Mutational analysis of an antibody Fv against a Schistocerca harmonin-like protein

The target is a harmonin-like protein from Schistocerca, or possibly one domain of it.

Target sequence: MRCVVQVDVVLLMDAADRRFGFSVAGGQDDGASARVDHVQPGSPADKADLEVGDEILEVNGRSLEDASHTEVISHIHQCIRSRTICLRVKRRSGNRLGE

Starting Fv sequence: VH: QVQLQQSGAELVKPGASVKLSCKASGYTFTNYPIYWVKQRPGQGLEWIGEIAPKNGKTNFNEKFKSKATLTVDKSSSTAYMQLSSLTSEDSAVYYCTRMDLDFYWGQGTLVTVSA VL: DIQMTQSPASLSVSVGETVTITCRASENIGDNLAWYQQKQGKSPQLLVYAADVLEDGVPSRFSGSGSGTQYSLKINSLQSEDFGSYYCQHFIRPPFTFGGGTKLEIK

Here is the predicted structure of the unmutated complex.
Amino acid sequence: MRCVVQVDVVLLMDAADRRFGFSVAGGQDDGASARVDHVQPGSPADKADLEVGDEILEVNGRSLEDASHTEVISHIHQCIRSRTICLRVKRRSGNRLGE
Amino acid sequence: QVQLQQSGAELVKPGASVKLSCKASGYTFTNYPIYWVKQRPGQGLEWIGEIAPKNGKTNFNEKFKSKATLTVDKSSSTAYMQLSSLTSEDSAVYYCTRMDLDFYWGQGTLVTVSA
Amino acid sequence: DIQMTQSPASLSVSVGETVTITCRASENIGDNLAWYQQKQGKSPQLLVYAADVLEDGVPSRFSGSGSGTQYSLKINSLQSEDFGSYYCQHFIRPPFTFGGGTKLEIK
Repeated sequence: MRCVVQVDVVLLMDAADRRFGFSVAGGQDDGASARVDHVQPGSPADKADLEVGDEILEVNGRSLEDASHTEVISHIHQCIRSRTICLRVKRRSGNRLGE
Repeated sequence: QVQLQQSGAELVKPGASVKLSCKASGYTFTNYPIYWVKQRPGQGLEWIGEIAPKNGKTNFNEKFKSKATLTVDKSSSTAYMQLSSLTSEDSAVYYCTRMDLDFYWGQGTLVTVSA
Repeated sequence: DIQMTQSPASLSVSVGETVTITCRASENIGDNLAWYQQKQGKSPQLLVYAADVLEDGVPSRFSGSGSGTQYSLKINSLQSEDFGSYYCQHFIRPPFTFGGGTKLEIK
């Protein structure tokens, strides 16, 4: 049985950062959850240990469970000026023998 | 190196239909919506609609709902827009785009509707 | 639908001048706004996203500002390559409408 955990991942952009450094796939409009598709090495997302495959449940406490891809992107855009975003993610934690 | 490569210019007669293509590369096609934008000569940009390639779900600007049909072919990573019942008002450059946390535009396809 | 009102529609200015283009949204768009430059015969090129974040490679003479319903693009010390058309666009919800555009011409 694989464990599914919810974690809060806080991304911080410093003065040199122009983006959080992750991409989002999916959303309710394509019949799938919004999830992290790519994490740019060295970015705020990478430094915060955001992981590819993380399902994004909330942006700064706002639920995305019924959100389209575009709605998810809009909420993330709204956070860029504050240079901080808190993502609540659903993450698959695998119990594999010999790991 | 995300790319959106659009089909070539079209010269069509009033009343006909035309199908424009937008081939995506450099990313997983089914993970991101494709948007379509119209620009008449010397005029501004109008958002036509979007399609989610995984399940084919669409949203349209109400102005274009009866004019445009959006489809995808997942196996070729290609989005299509068919424009029906063409009039001179449909003469424009049409762009496909992917606009999310990164912004990508195709090069545009010129459609000319001429008797 | 959210209406984007962009002004001025056109502007005739000289190289070295400073230009401000404005975009007003019919409702709060929460900084979900992009600015584009379009040269004749080319697709639009992103200049600014999230209201005030410059795209990589965009000269620092460009800047975005504003919040809520009122947004601006400023071009300091205009260069000859800056002439063309400029558009704003919101990304809050479909339809993602554009401003009417601003044509920037050399005086």

All structures and binding effects described here are predicted by computation and have not been measured in the laboratory. Binder residues are marked HC (heavy chain) or LC (light chain) and numbered sequentially along each chain; unmarked residues belong to the target.

The first mutant combines HC Y32S in CDR-H1 with LC G30S in CDR-L1. In the starting design, HC Y32 hydrogen-bonds to S23 and D37 and rests against V24 and H69, while LC G30 only grazes Q78. The pair is predicted to strengthen binding and becomes the template, the best design so far, against which the next mutant is compared. HC S32 retains only the H69 contact, but LC S30 forms a backbone hydrogen bond to Q78, and HC D100 gains hydrogen bonds to H69 and H77. Closer engagement of the target helix bearing these residues may outweigh the lost tyrosine contacts, although neither mutation can be credited alone.

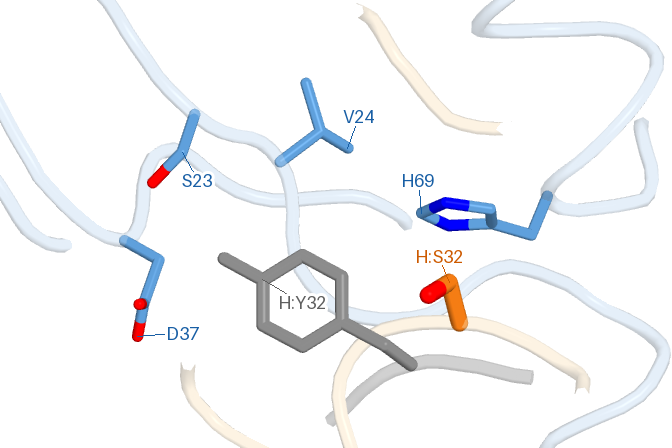
HC Y32S beside target S23, V24, D37 and H69, with the old side chain in gray, the new one in orange and target residues in blue. Only one of the repeated predictions is pictured each time, with dashes for its possible hydrogen bonds; a bond that most other predictions lack is treated as absent in the text.

LC D31S/Y49N alters a CDR-L1 aspartate that forms a salt bridge with R81 and a framework tyrosine that hydrogen-bonds to R19 and lies against H77 and I80. This mutant is predicted to diminish binding severely, and the template is kept. No reliable binding mode emerges, so new contacts cannot be assigned. Removing both a complementary charge and a broad aromatic surface probably undermines the light chain's hold, but their separate costs are unknown.

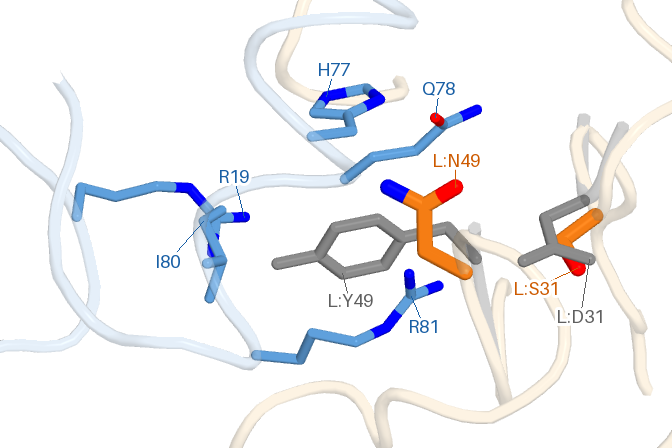
LC Y49N and LC D31S laid onto the earlier design's pose, with target R19, H77, Q78, I80 and R81.

In CDR-L3, LC F91S replaces a phenylalanine that contacts T70. The change is predicted to weaken binding and is discarded. The serine only brushes T70 and S74, and HC M99 loses its contact with I73. The ring likely fills space against the helix and supports the adjacent heavy-chain loop, which a small polar side chain cannot do.

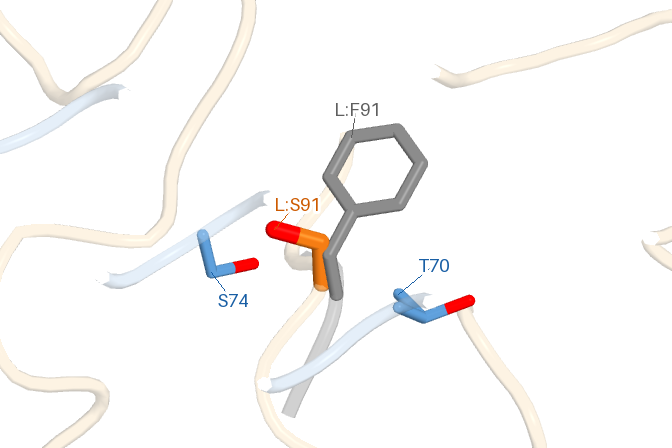
LC F91S with target T70 and S74.

The next mutant is HC N31H/D100Q. HC N31 touches A25 and hydrogen-bonds to D37 and, through backbone, to H69; HC D100 in CDR-H3 touches I73 and hydrogen-bonds to H69 and H77. Predicted binding is essentially unchanged, so the template stands. HC H31 preserves the A25 and D37 interactions, while HC Q100 turns toward the strand residues S23 and V24 and bonds to the V24 backbone. HC L101 gains contacts with R19 and F22, but HC D102 loses its salt bridge to R19. These gains and losses appear to cancel.

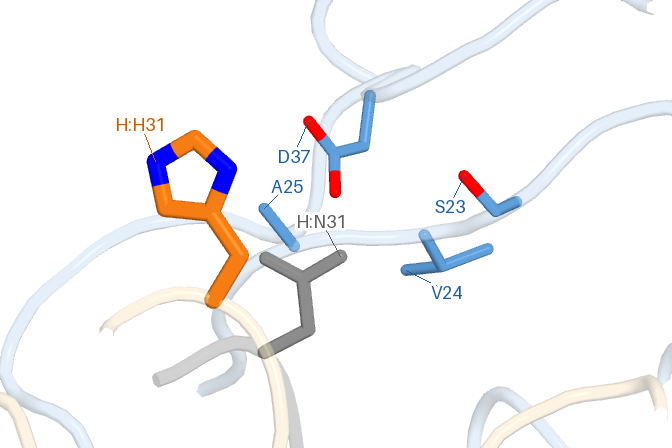
HC N31H with target S23, V24, A25 and D37.

HC L101S changes a CDR-H3 leucine that sits against I73 and I76 and makes a backbone hydrogen bond to H77. A sharp weakening of binding is predicted, and the leucine stays. The mutant cannot be placed on the target with confidence. Serine is small and polar, so the likely cause is loss of hydrophobic bulk beside a nonpolar patch of the target.

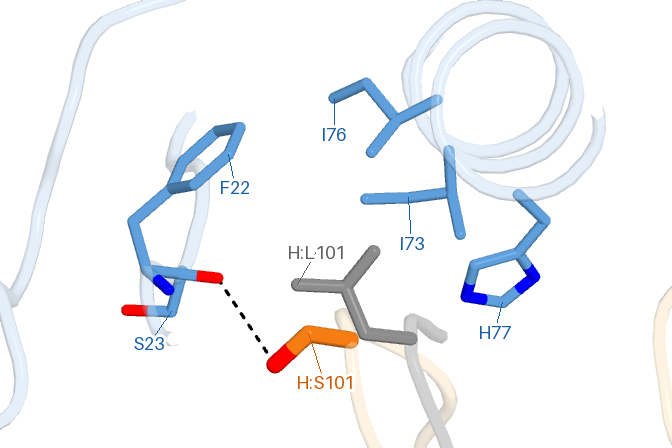
HC L101S with target F22, S23, I73, I76 and H77.

LC N32T/V53N modifies CDR-L1 and CDR-L2 together. LC N32 hydrogen-bonds to Q78, whereas LC V53 lies at the fringe of H77, I80 and R81. The combination is predicted to boost binding and is adopted as the template. LC T32 now nestles against H77 and Q78, and LC N53 hydrogen-bonds to R83. Elsewhere, HC E50 bonds to T70 and LC Y49 to the R18 backbone, while LC S30 trades its hydrogen bond to Q78 for simple contact. A compact branched residue against the helix and a polar one near arginine may each help, but this mutant does not separate them.

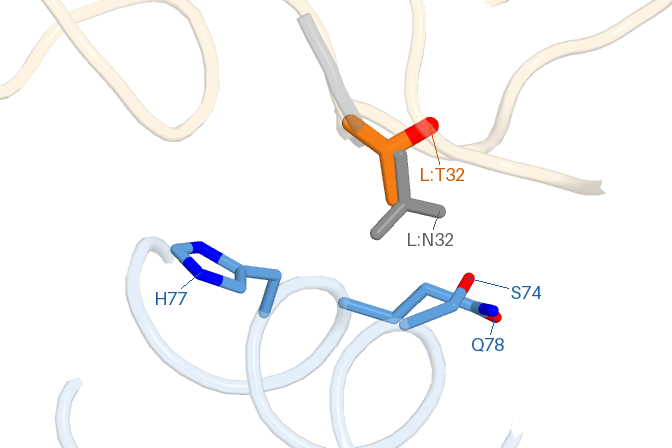
LC N32T with target S74, H77 and Q78, the old binder laid onto the new pose.

LC S30E introduces a negative charge where the serine touches Q78. It has no appreciable effect on predicted binding and is not retained. The glutamate makes the same contact and finds no salt-bridge partner, suggesting that the charge has little to offer here.

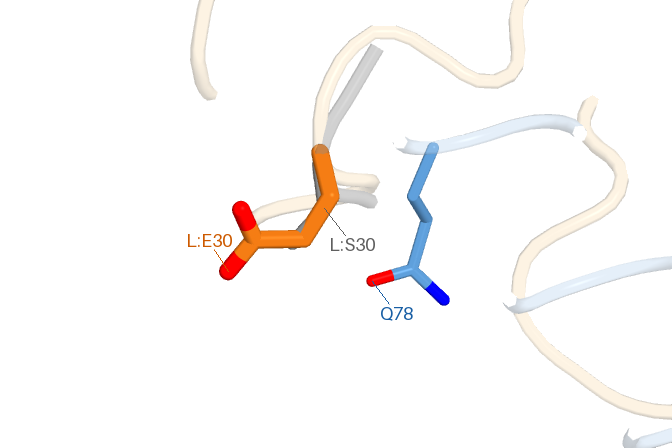
LC S30E with target Q78.

LC I92L exchanges a CDR-L3 isoleucine that contacts Q78 and forms a backbone hydrogen bond with S74. Binding is predicted to stay about level, and the template is unchanged. The leucine keeps the S74 bond but loses Q78, while LC P94 gains contact with T70. A main-chain interaction at this position would explain the tolerance for a different side-chain shape.

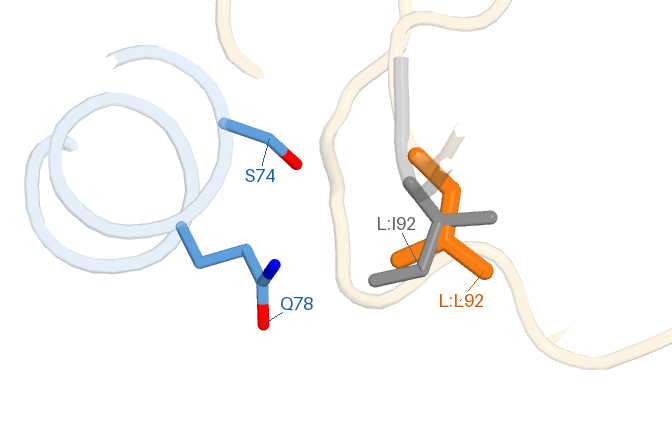
LC I92L with target S74 and Q78.

In LC T32L/N53V, the threonine against H77 and Q78 becomes leucine, and the asparagine bonded to R83 reverts to valine. This pair is predicted to weaken binding greatly and is rejected. LC L32 contacts S74 and Q78 but not H77, and LC V53 touches I80 with no bond to R83. The HC E50 bond to T70 and the LC A50 contact with I80 also disappear. The longer leucine may shift the light chain along the helix, although the loss of the polar residue at LC 53 could contribute as well.

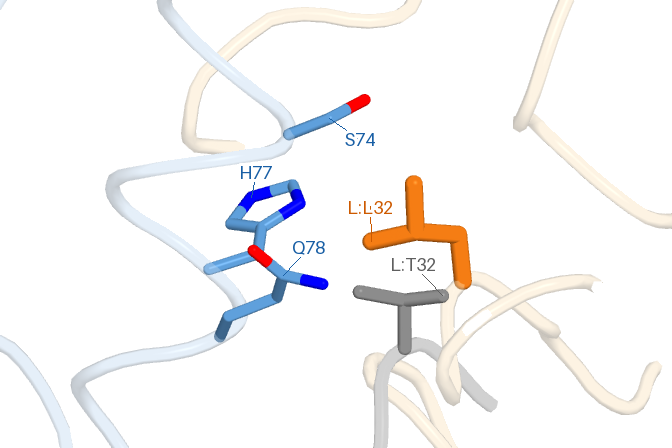
LC T32L with target S74, H77 and Q78.

LC T32V alone swaps the hydroxyl of the threonine facing H77 and Q78 for a methyl group. Predicted binding holds steady, and the threonine remains in the template. Valine reproduces both contacts, which suggests that a compact, beta-branched shape matters more here than hydrogen bonding.

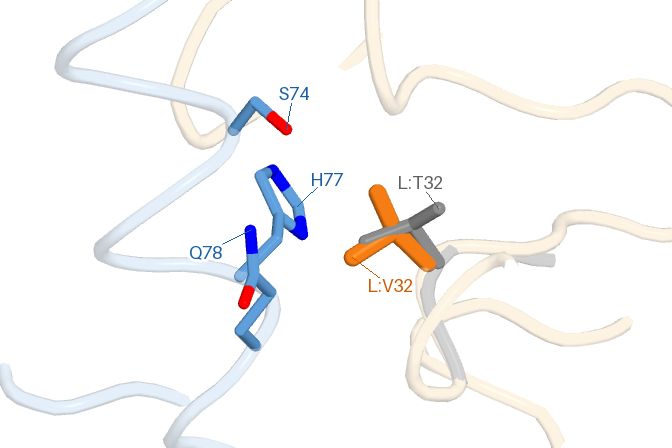
LC T32V with target S74, H77 and Q78.

HC S32Y returns the original tyrosine to a position where serine touches only H69. The reversion is predicted to strengthen binding and is carried forward. The tyrosine again hydrogen-bonds to S23 and D37, with its ring against V24 and D37, so it probably helps by reaching strand residues that serine cannot. In hindsight, the gain in the first mutant may have come from LC G30S, though the background has changed since then.

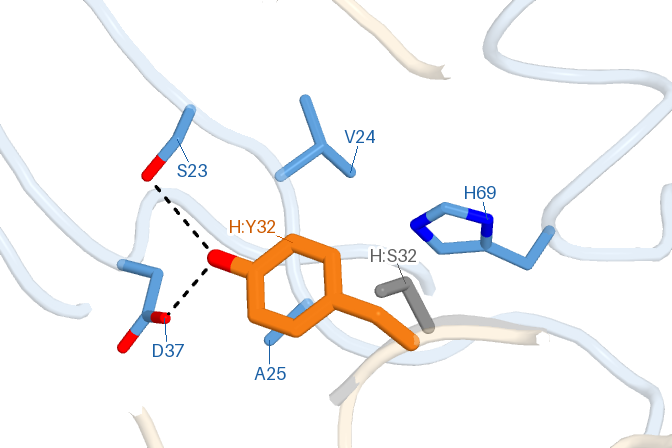
HC S32Y with target S23, V24, A25, D37 and H69.

LC F96L replaces a CDR-L3 phenylalanine lying against T70. This mutation is predicted to boost binding, giving a new template. Leucine keeps the T70 contact, and the other changes occur in CDR-H2: HC N55 and HC K57 meet D30 and D29, respectively, while HC K54 loses a salt bridge to D30 and HC E50 approaches the similarly charged D29. The smaller side chain may let the heavy chain settle differently, but these mixed changes do not clearly explain the gain.

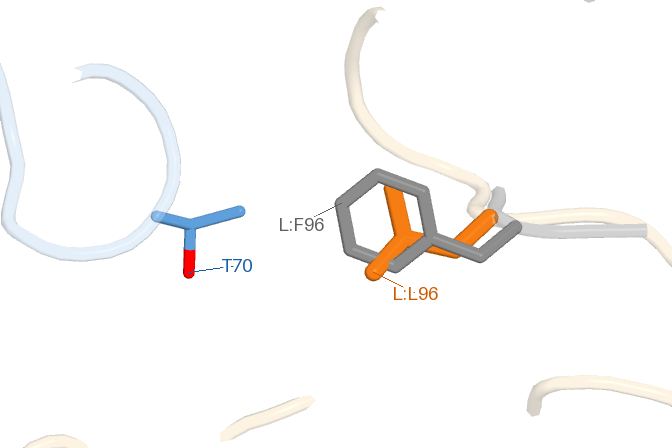
LC F96L with target T70.

HC L101I alters the branching of the leucine that now contacts F22, I73 and I76 and makes a backbone hydrogen bond to R19. Little change in binding is predicted, and the leucine is kept. Isoleucine retains the R19 bond and leans against that residue instead of the nonpolar patch. The HC D102 salt bridge is lost, while LC Y49 and LC A50 gain contacts with H77. Taken with the serine mutant, this suggests that the position needs a sizable hydrophobic residue but can do without leucine's exact contacts.

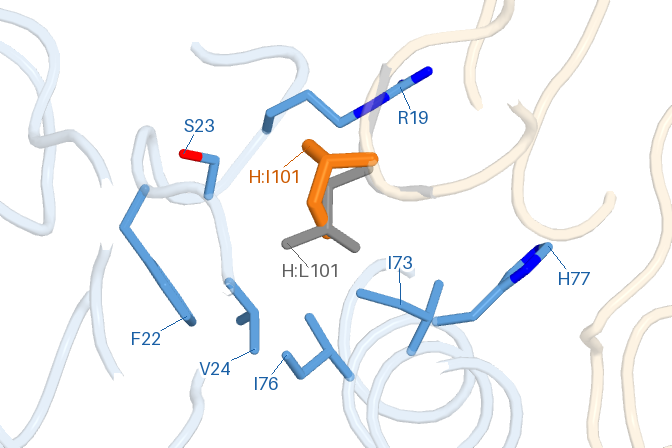
HC L101I with target R19, F22, I73, I76 and H77.

LC S30R places a positive charge at the serine that touches Q78. Binding is predicted to be much the same, and the mutation is not adopted. The arginine maintains the Q78 contact but lies near the positively charged R62, and LC D56 loses a salt bridge to R18. Since glutamate is also neutral, this position appears tolerant of either charge.

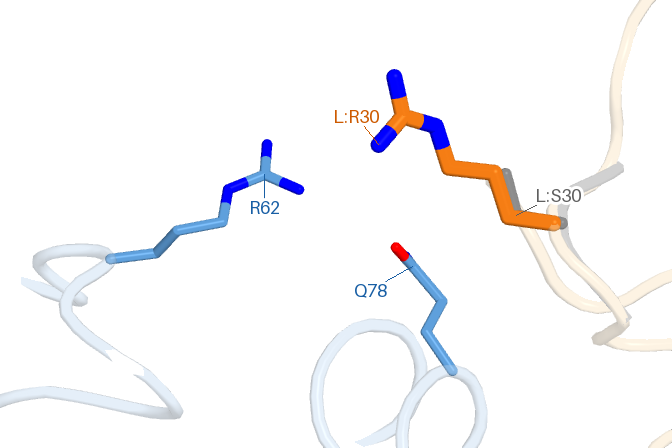
LC S30R with target R62 and Q78.

LC A51I enlarges a CDR-L2 alanine that contacts R81. The mutation leaves predicted binding about where it was, so the alanine stays. Isoleucine also touches R81, but LC D52 loses close packing with that residue, so the extra bulk seems only to redistribute contact.

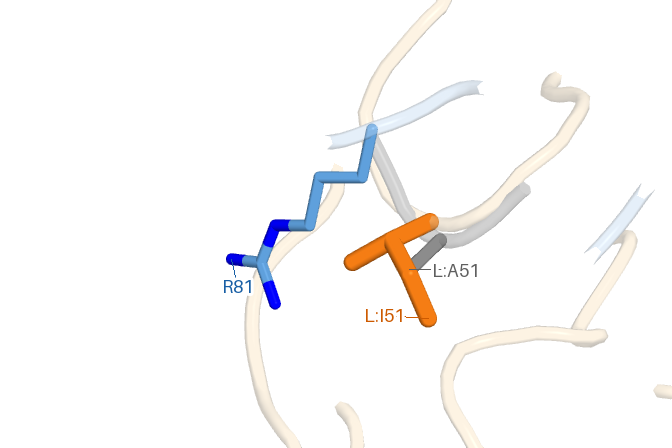
LC A51I with target R81.

The best design overall is the template obtained with LC F96L. It carries LC G30S/N32T/V53N/F96L with the original heavy chain, has a confidently modelled interface, and is predicted to bind far more strongly than the starting Fv.

Final Fv sequence: VH: QVQLQQSGAELVKPGASVKLSCKASGYTFTNYPIYWVKQRPGQGLEWIGEIAPKNGKTNFNEKFKSKATLTVDKSSSTAYMQLSSLTSEDSAVYYCTRMDLDFYWGQGTLVTVSA VL: DIQMTQSPASLSVSVGETVTITCRASENISDTLAWYQQKQGKSPQLLVYAADNLEDGVPSRFSGSGSGTQYSLKINSLQSEDFGSYYCQHFIRPPLTFGGGTKLEIK

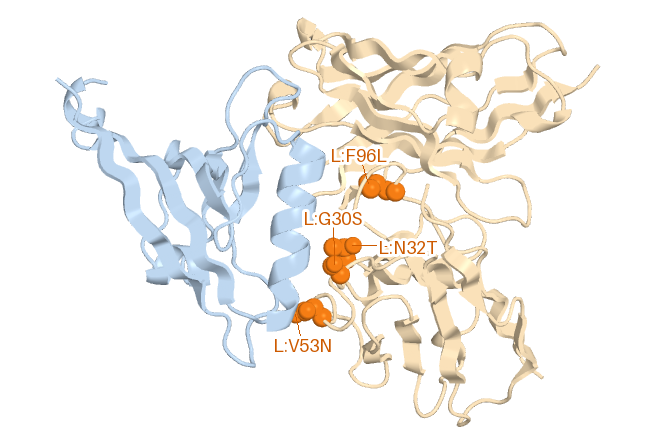
The whole final complex, with the target in pale blue, the binder in pale orange and side chains that differ from the start as orange spheres.

For this target, the predictions favor a binder that covers the helix from H69 to R81 and reaches the neighboring strands and loops. They favor leucine or isoleucine at HC 101, near F22, I73 and I76, and tyrosine at HC 32 to bond with S23 and D37. Along the helix, phenylalanine is preferred to serine at LC 91, leucine to phenylalanine at LC 96, and threonine or valine suits LC 32. Asparagine at LC 53 is supported only jointly with LC T32, and its R83 bond is absent from the final model.

The target's arginines are met by acidic residues in that model: LC D31 and LC D52 at R81, HC D102 and LC E55 at R19, and LC D56 at R18. LC Y49 spans R18, R19 and I80. LC 30, LC 51 and LC 92 accept the alternatives tried on the later templates without predicted benefit. The changes to avoid are serine at HC 101 or LC 91, the joint loss of LC D31 and LC Y49, and leucine at LC 32 combined with valine at LC 53.